# Designing a minibinder against a Capnocytophaga RelE/ParE toxin

A tryptophan near the end of a helix marks this largely helical site, which it shares with leucines, isoleucines and several acidic residues. The target is a RelE/ParE family toxin from a Capnocytophaga type II toxin-antitoxin system, and the binder has 81 residues. Every structure and outcome here is computed, and none is measured.

Target sequence: MHKQIIWAPKAELEYLSTLDFWIEHNKSSTYSQKIITEVEAAEKRIIQFPFSNPVVYQTSQKEIRRVIILYNFSLFYEIFPDRIEIVFFFDNRDNPEKLIF

Starting binder: MSKKAKRQLEKRYKKILKKLPKLIPELKAKIAAMGGGAAANALEFDEDPNNPGPVSVSQKLKDAQKLKAALTPRLMRLIAQ

Here is the predicted structure of the unmutated complex.
Amino acid sequence: MHKQIIWAPKAELEYLSTLDFWIEHNKSSTYSQKIITEVEAAEKRIIQFPFSNPVVYQTSQKEIRRVIILYNFSLFYEIFPDRIEIVFFFDNRDNPEKLIF
Amino acid sequence: MSKKAKRQLEKRYKKILKKLPKLIPELKAKIAAMGGGAAANALEFDEDPNNPGPVSVSQKLKDAQKLKAALTPRLMRLIAQ
């Protein structure tokens, strides 16, 4: 496959903030490493099967799909001809009004 | 990517990675104090219900090393942009 994954800066910042939070909260990197492992696995699956995950936001110009990570997190992504863009990393327990596509 | 966004990302990666030079030696010292072996593999329970469950000191060390290995290349690619 020639598609690559690109993270929008706000998505990557949220991902890193989540990793940092759990290291500090737990005084351990174990859960954050588990999050990383599952995100990397999800990235590989998204590259292989980009259309297999549910569409959760759609307009005439935009289609956003979602994959759930560890029950508690979501990756939201958009498919382009040359890349797949991760547009949000989201803690599913947070305020959903923060999701602005 | 904007120069501001790149700087924000670099700062976040470095913040996480800075925690590891302290954490990894502390875990190694704890393993050494336990005499290594079975004691270091004994499960420890965390009190927070949102934790991933019990892990050994040896597993905590492995996870810290894996986290460093996972994030360092991402930071290096960001700097090279």

Each round makes replacements in the baseline, the best binder so far.

## 1. E47→P

Binder loop residue E47 has no stable contact with the target. What does proline do here?

Prediction: The modelled interaction holds level, and the baseline stays. P47 rests against target N26 and neighboring loop contacts rearrange, for no net gain.

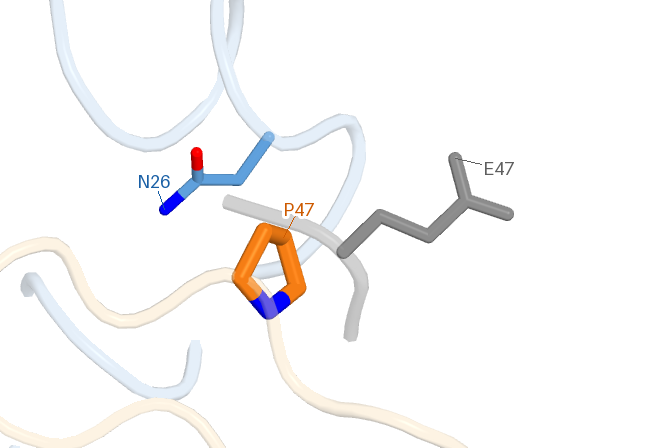
E47→P beside target N26, with the old binder overlaid on the new pose, the old side chain gray, the new one orange and target residues blue. Only one of the repeated predictions is pictured each time, with dashes for its possible hydrogen bonds; the text counts only contacts that most of the models share.

## 2. M1→Y

The binder's first residue lies against target P9. How does tyrosine compare?

Prediction: It is disfavored by the calculation. Y1 still touches P9 and adds hydrogen bonds to target E12 and the W7 backbone, so its contacts do not explain the setback.

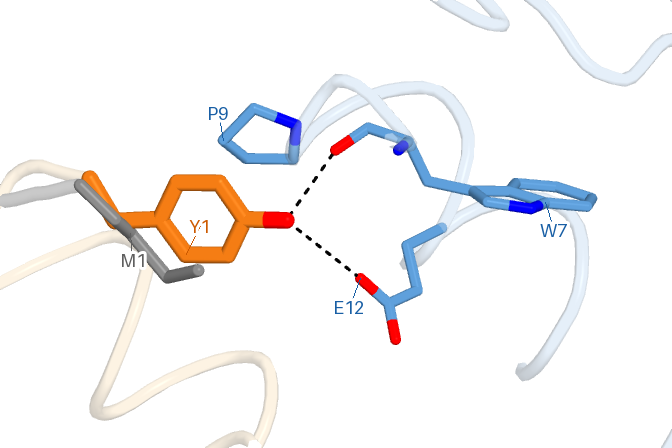
M1→Y with target W7, P9 and E12.

## 3. N50→L/R74→V

Binder loop residue N50 touches target W22, while R74 in helix 3 forms a salt bridge with target E12. What if both become hydrophobic?

Prediction: The modelled interaction gets much weaker. L50 meets target N72, V74 finds no lasting partner, and binder L67 loses touch with target S32 and I36. The missing salt bridge may contribute, but the two replacements are not separated.

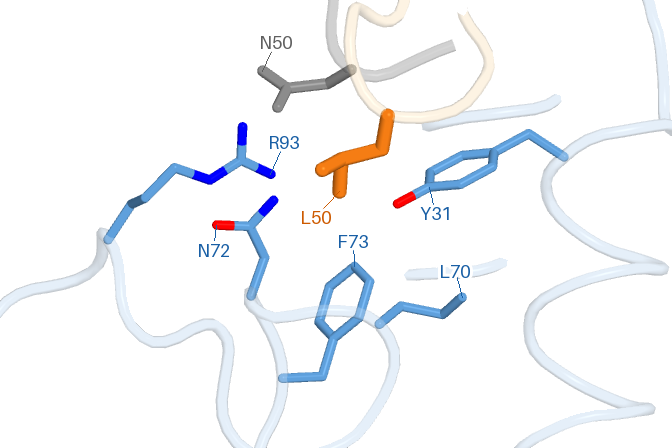
N50→L near target Y31, L70 and N72, with the old binder overlaid on the new pose.

## 4. L67→D/L71→M

In binder helix 3, L67 nestles against target I23, S32 and I36, and its backbone hydrogen-bonds to Q33. Binder L71 touches target L19 and I36. How do aspartate and methionine fare?

Prediction: The pair is strongly disfavored by the calculation, and no reliable bound arrangement emerges. Burying a charge among hydrophobic side chains is probably costly, though methionine may share the blame.

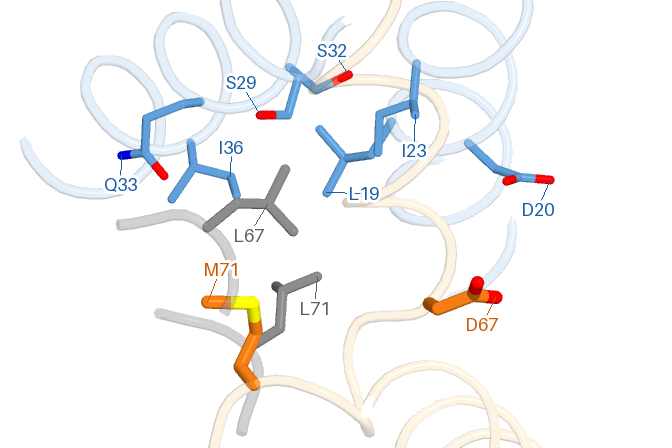
L67→D/L71→M overlaid on the earlier pose, near target L19, I23 and I36.

## 5. L9→Y

L9 in binder helix 1 sits among target P9, E12 and L13. What happens with an aromatic ring there?

Prediction: The modelled interaction becomes far weaker, and the binder's placement is uncertain. Tyrosine is plausibly too bulky for the space leucine fills.

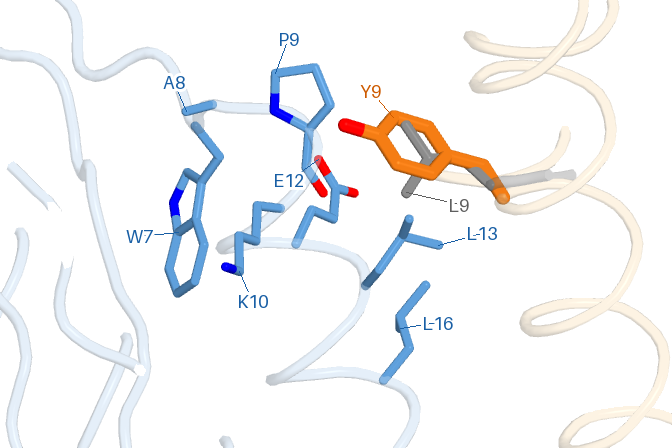
L9→Y among target P9, E12, L13 and L16.

## 6. A5→E

A turn earlier, binder A5 touches target P9. What does glutamate change?

Prediction: The calculation is indifferent, so alanine stays. E5 also touches P9, suggesting room for a longer side chain at this edge.

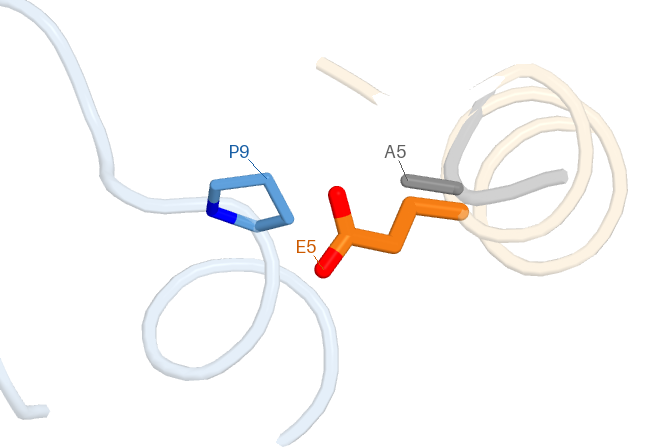
A5→E beside target P9.

## 7. K66→Q

K66 in binder helix 3 leans on target Q33. What follows from removing its charge?

Prediction: The modelled interaction is about the same, and the baseline keeps lysine. Glutamine preserves the contact, which apparently needs no positive charge.

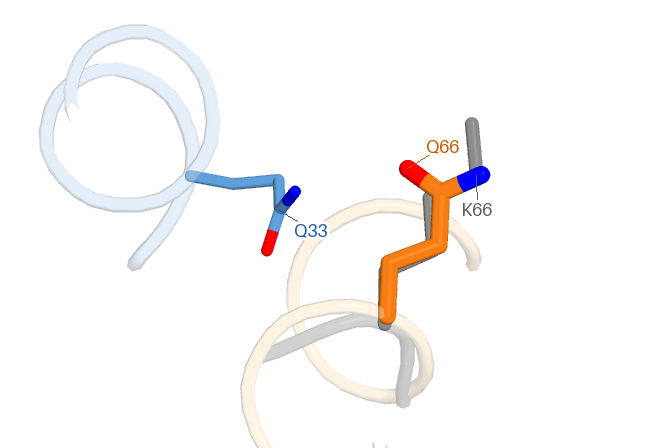
K66→Q beside target Q33.

## 8. Q59→Y/L71→K

In binder helix 3, Q59 grazes target T30, and L71 rests on target L19 and I36. What do tyrosine and lysine bring?

Prediction: The calculation heavily disfavors them and yields no trustworthy pose. Lysine's charge likely suits the hydrophobic patch poorly, although tyrosine's part is unknown.

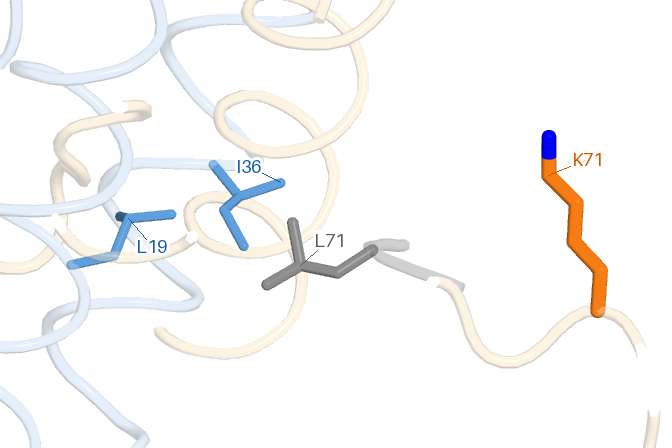
L71→K overlaid on the earlier pose, with target L19 and I36.

## 9. L23→E

L23 in binder helix 1 only brushes target S29. How does glutamate fare?

Prediction: The modelled interaction gets stronger, and this design becomes the baseline. E23 lies against target S28 and hydrogen-bonds to both the side chain and backbone of S29. A carboxylate can accept hydrogen bonds from this polar loop as leucine cannot, which probably explains the gain. Binder D46 and E47 also pick up contacts, but they do so in the disfavored round 2 as well.

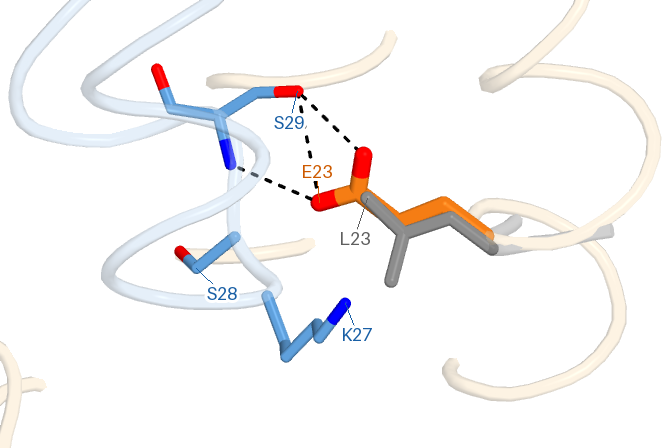
L23→E with target K27, S28 and S29.

## 10. Y13→F

Y13 in binder helix 1 touches target E12 and L16 and hydrogen-bonds to E12. What happens without its hydroxyl?

Prediction: The replacement is strongly disfavored by the calculation. The binder shifts, putting F13 against target L16 and D20, while binder M1 and A5 leave target P9. The hydrogen bond seems to hold helix 1 in register.

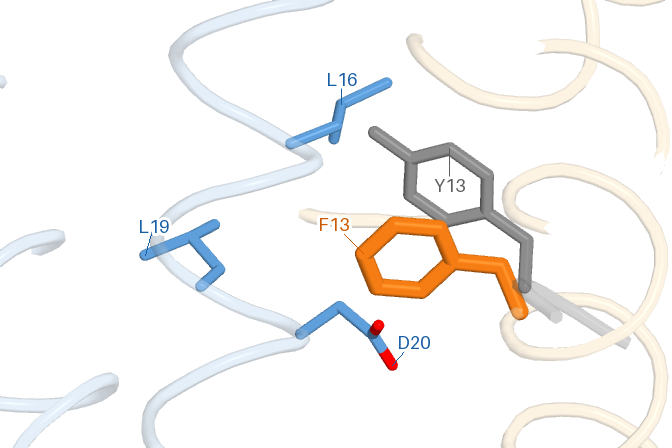
Y13→F near target L16, L19 and D20, with the old binder overlaid on the new pose.

## 11. N50→G

In the current baseline, binder N50 touches target L70 and hydrogen-bonds to its backbone and to Y31. What if the side chain goes?

Prediction: The modelled interaction hardly changes, and asparagine stays. G50 makes no persistent contact, so those bonds may offer little more than bonds to water would.

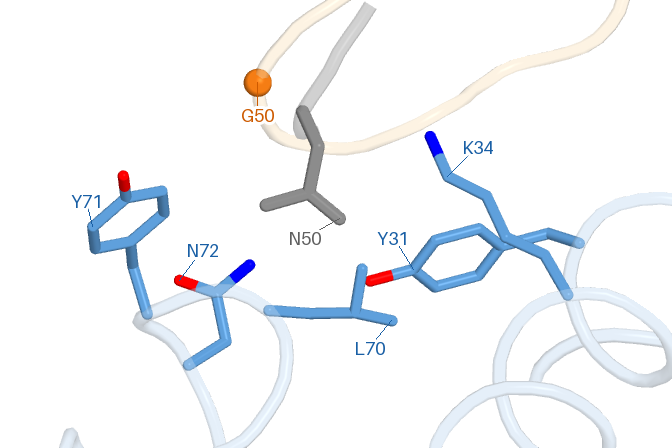
N50→G near target Y31, L70 and N72.

## 12. A70→L

A70 in binder helix 3 touches target I36. How does a larger hydrophobic residue compare?

Prediction: The modelled interaction gets weaker. L70 on the binder reaches the same I36 without adding a partner, and the binder's loop contacts rearrange. The extra bulk may disturb a close fit.

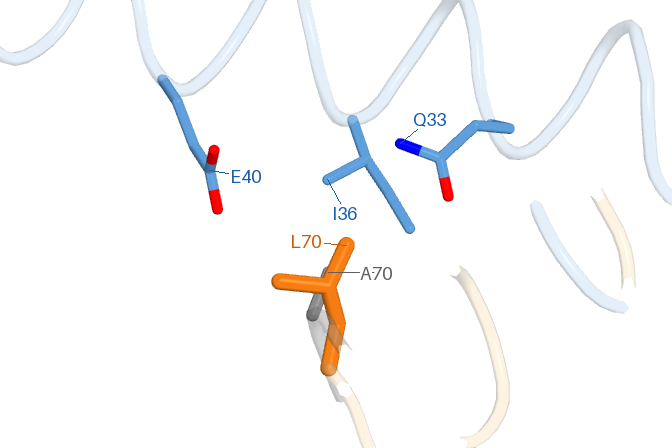
A70→L with target Q33, I36 and E40.

## 13. V55→I

Binder loop residue V55 rests on target T30. What does one more carbon do?

Prediction: The calculation has no clear preference, so valine remains. I55 still meets T30. Binder D46 and E47 lose contacts with target H25, N26 and S28, hinting that these count for little.

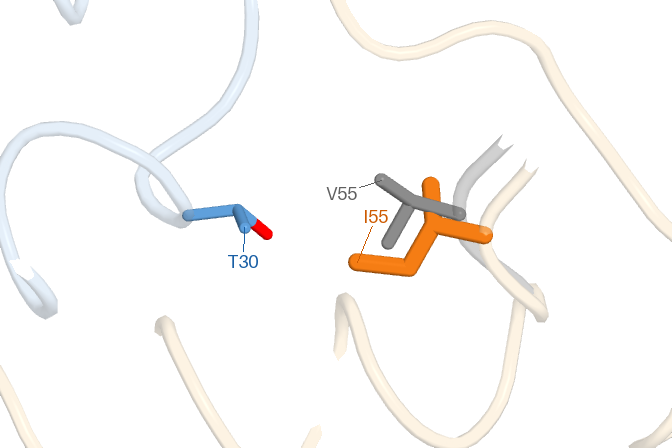
V55→I beside target T30.

## 14. Y13→F/L67→E

Binder Y13 engages target E12 and L16, while L67 sits among target I23, S29, S32, Q33 and I36. What comes of replacing both?

Prediction: The modelled interaction is far weaker, with no dependable pose. Y13→F is already very costly alone, so any added penalty for burying glutamate cannot be judged.

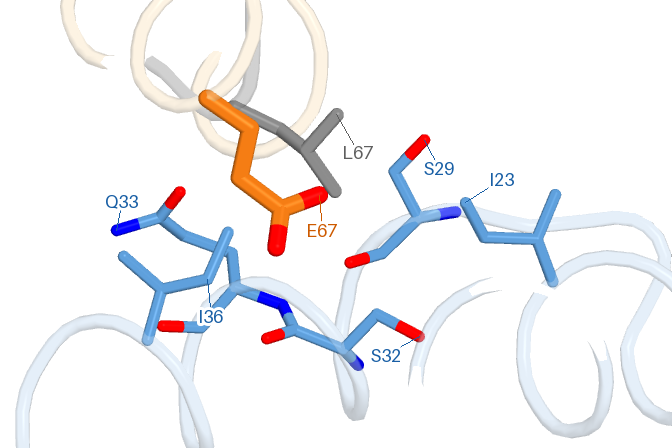
L67→E overlaid on the earlier pose, near target I23, S32 and I36.

## 15. R12→N/E47→Y

R12 in binder helix 1 touches target L16. Binder E47 now lies against target W22 and H25, hydrogen-bonding to H25 and, through its own backbone, to N26. How do asparagine and tyrosine fare?

Prediction: The pair is neither favored nor disfavored, and the baseline stands. N12 touches target L13 and L16, while Y47 still meets H25 and keeps the backbone bond. Both positions may be tolerant, or the effects may cancel.

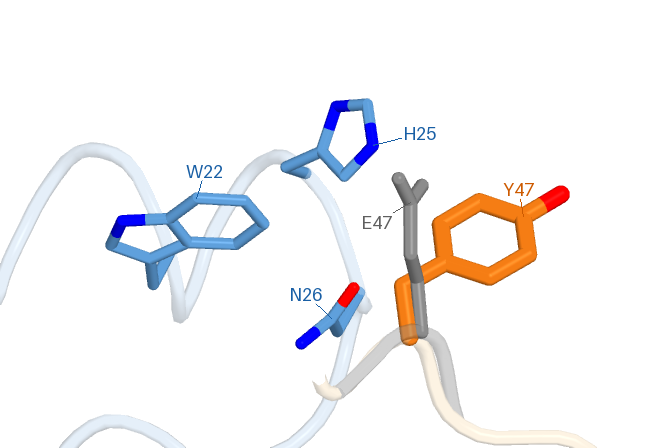
E47→Y with target W22, H25 and N26.

## 16. L71→Q

Binder L71 covers target L19 and I36. What about a polar but uncharged side chain?

Prediction: The calculation strongly disfavors it and cannot place the binder reliably. This single replacement suggests that the patch needs a hydrophobic partner, since even a neutral amide is costly to bury.

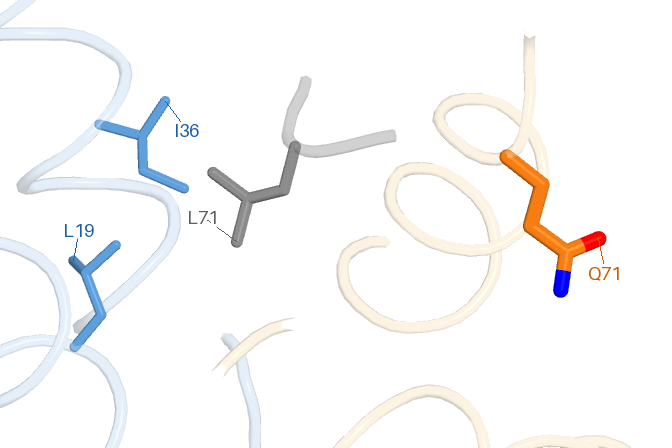
L71→Q overlaid on the earlier pose, with target L19 and I36.

## 17. A39→G/K66→Q

A39 in binder helix 2 has no regular target contact, and K66 touches target Q33. What do glycine and glutamine do together?

Prediction: The pair is favored by the calculation and enters the baseline. G39 remains without a partner, Q66 still touches Q33, and binder N50 now also rests against target Y31. K66→Q alone is neutral in round 7, but on a different baseline, and A39→G is never tried alone. The contacts offer no clear explanation.

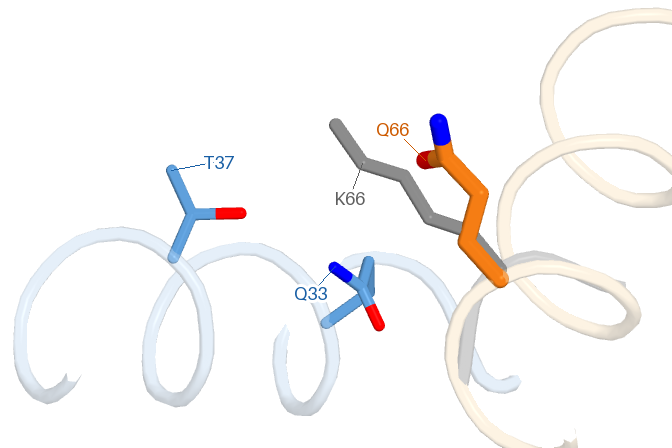
K66→Q with target Q33 and T37.

## Which design is best overall?

The round 17 design carries L23→E/A39→G/K66→Q. Its modelled interaction is far stronger than the starting binder's, and its interface is predicted with confidence.

Final binder: MSKKAKRQLEKRYKKILKKLPKEIPELKAKIAAMGGGAGANALEFDEDPNNPGPVSVSQKLKDAQQLKAALTPRLMRLIAQ

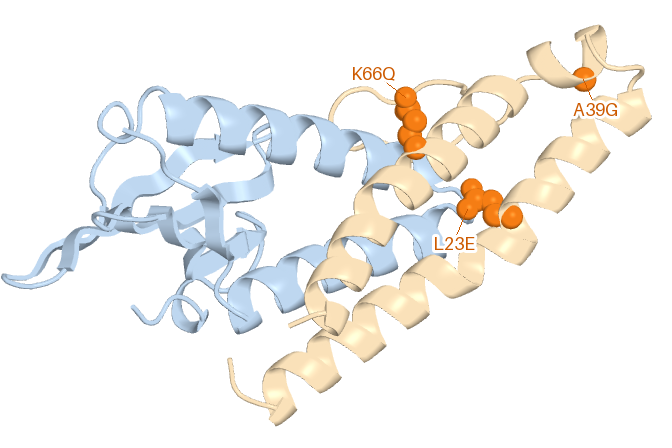
The final complex, with the target pale blue, the binder pale orange and side chains that differ from the start as orange spheres.

## What does this target want from a binder?

The predictions favor an interface carried by two binder helices. Helix 1 does best with leucine at position 9 against target P9, E12 and L13, tyrosine at 13 to hydrogen-bond with target E12, and glutamate at 23 to accept hydrogen bonds from target S29. Its K15 and K19 form salt bridges with the target's acidic D20 and E24 patch, though neither lysine is tested.

In helix 3, the predictions favor leucine at 71 and probably at 67, covering target L19, I23 and I36, with a small alanine at 70. R74 seems worth keeping for its salt bridge to target E12, although it is only replaced in a pair. Binder G39 and Q66 are favored together, while positions 5, 47, 50 and 55 each tolerate a single replacement.

The calculation argues against polar or charged side chains on the hydrophobic patch, extra bulk at binder positions 9 and 70, tyrosine at position 1, and loss of the Y13 hydroxyl.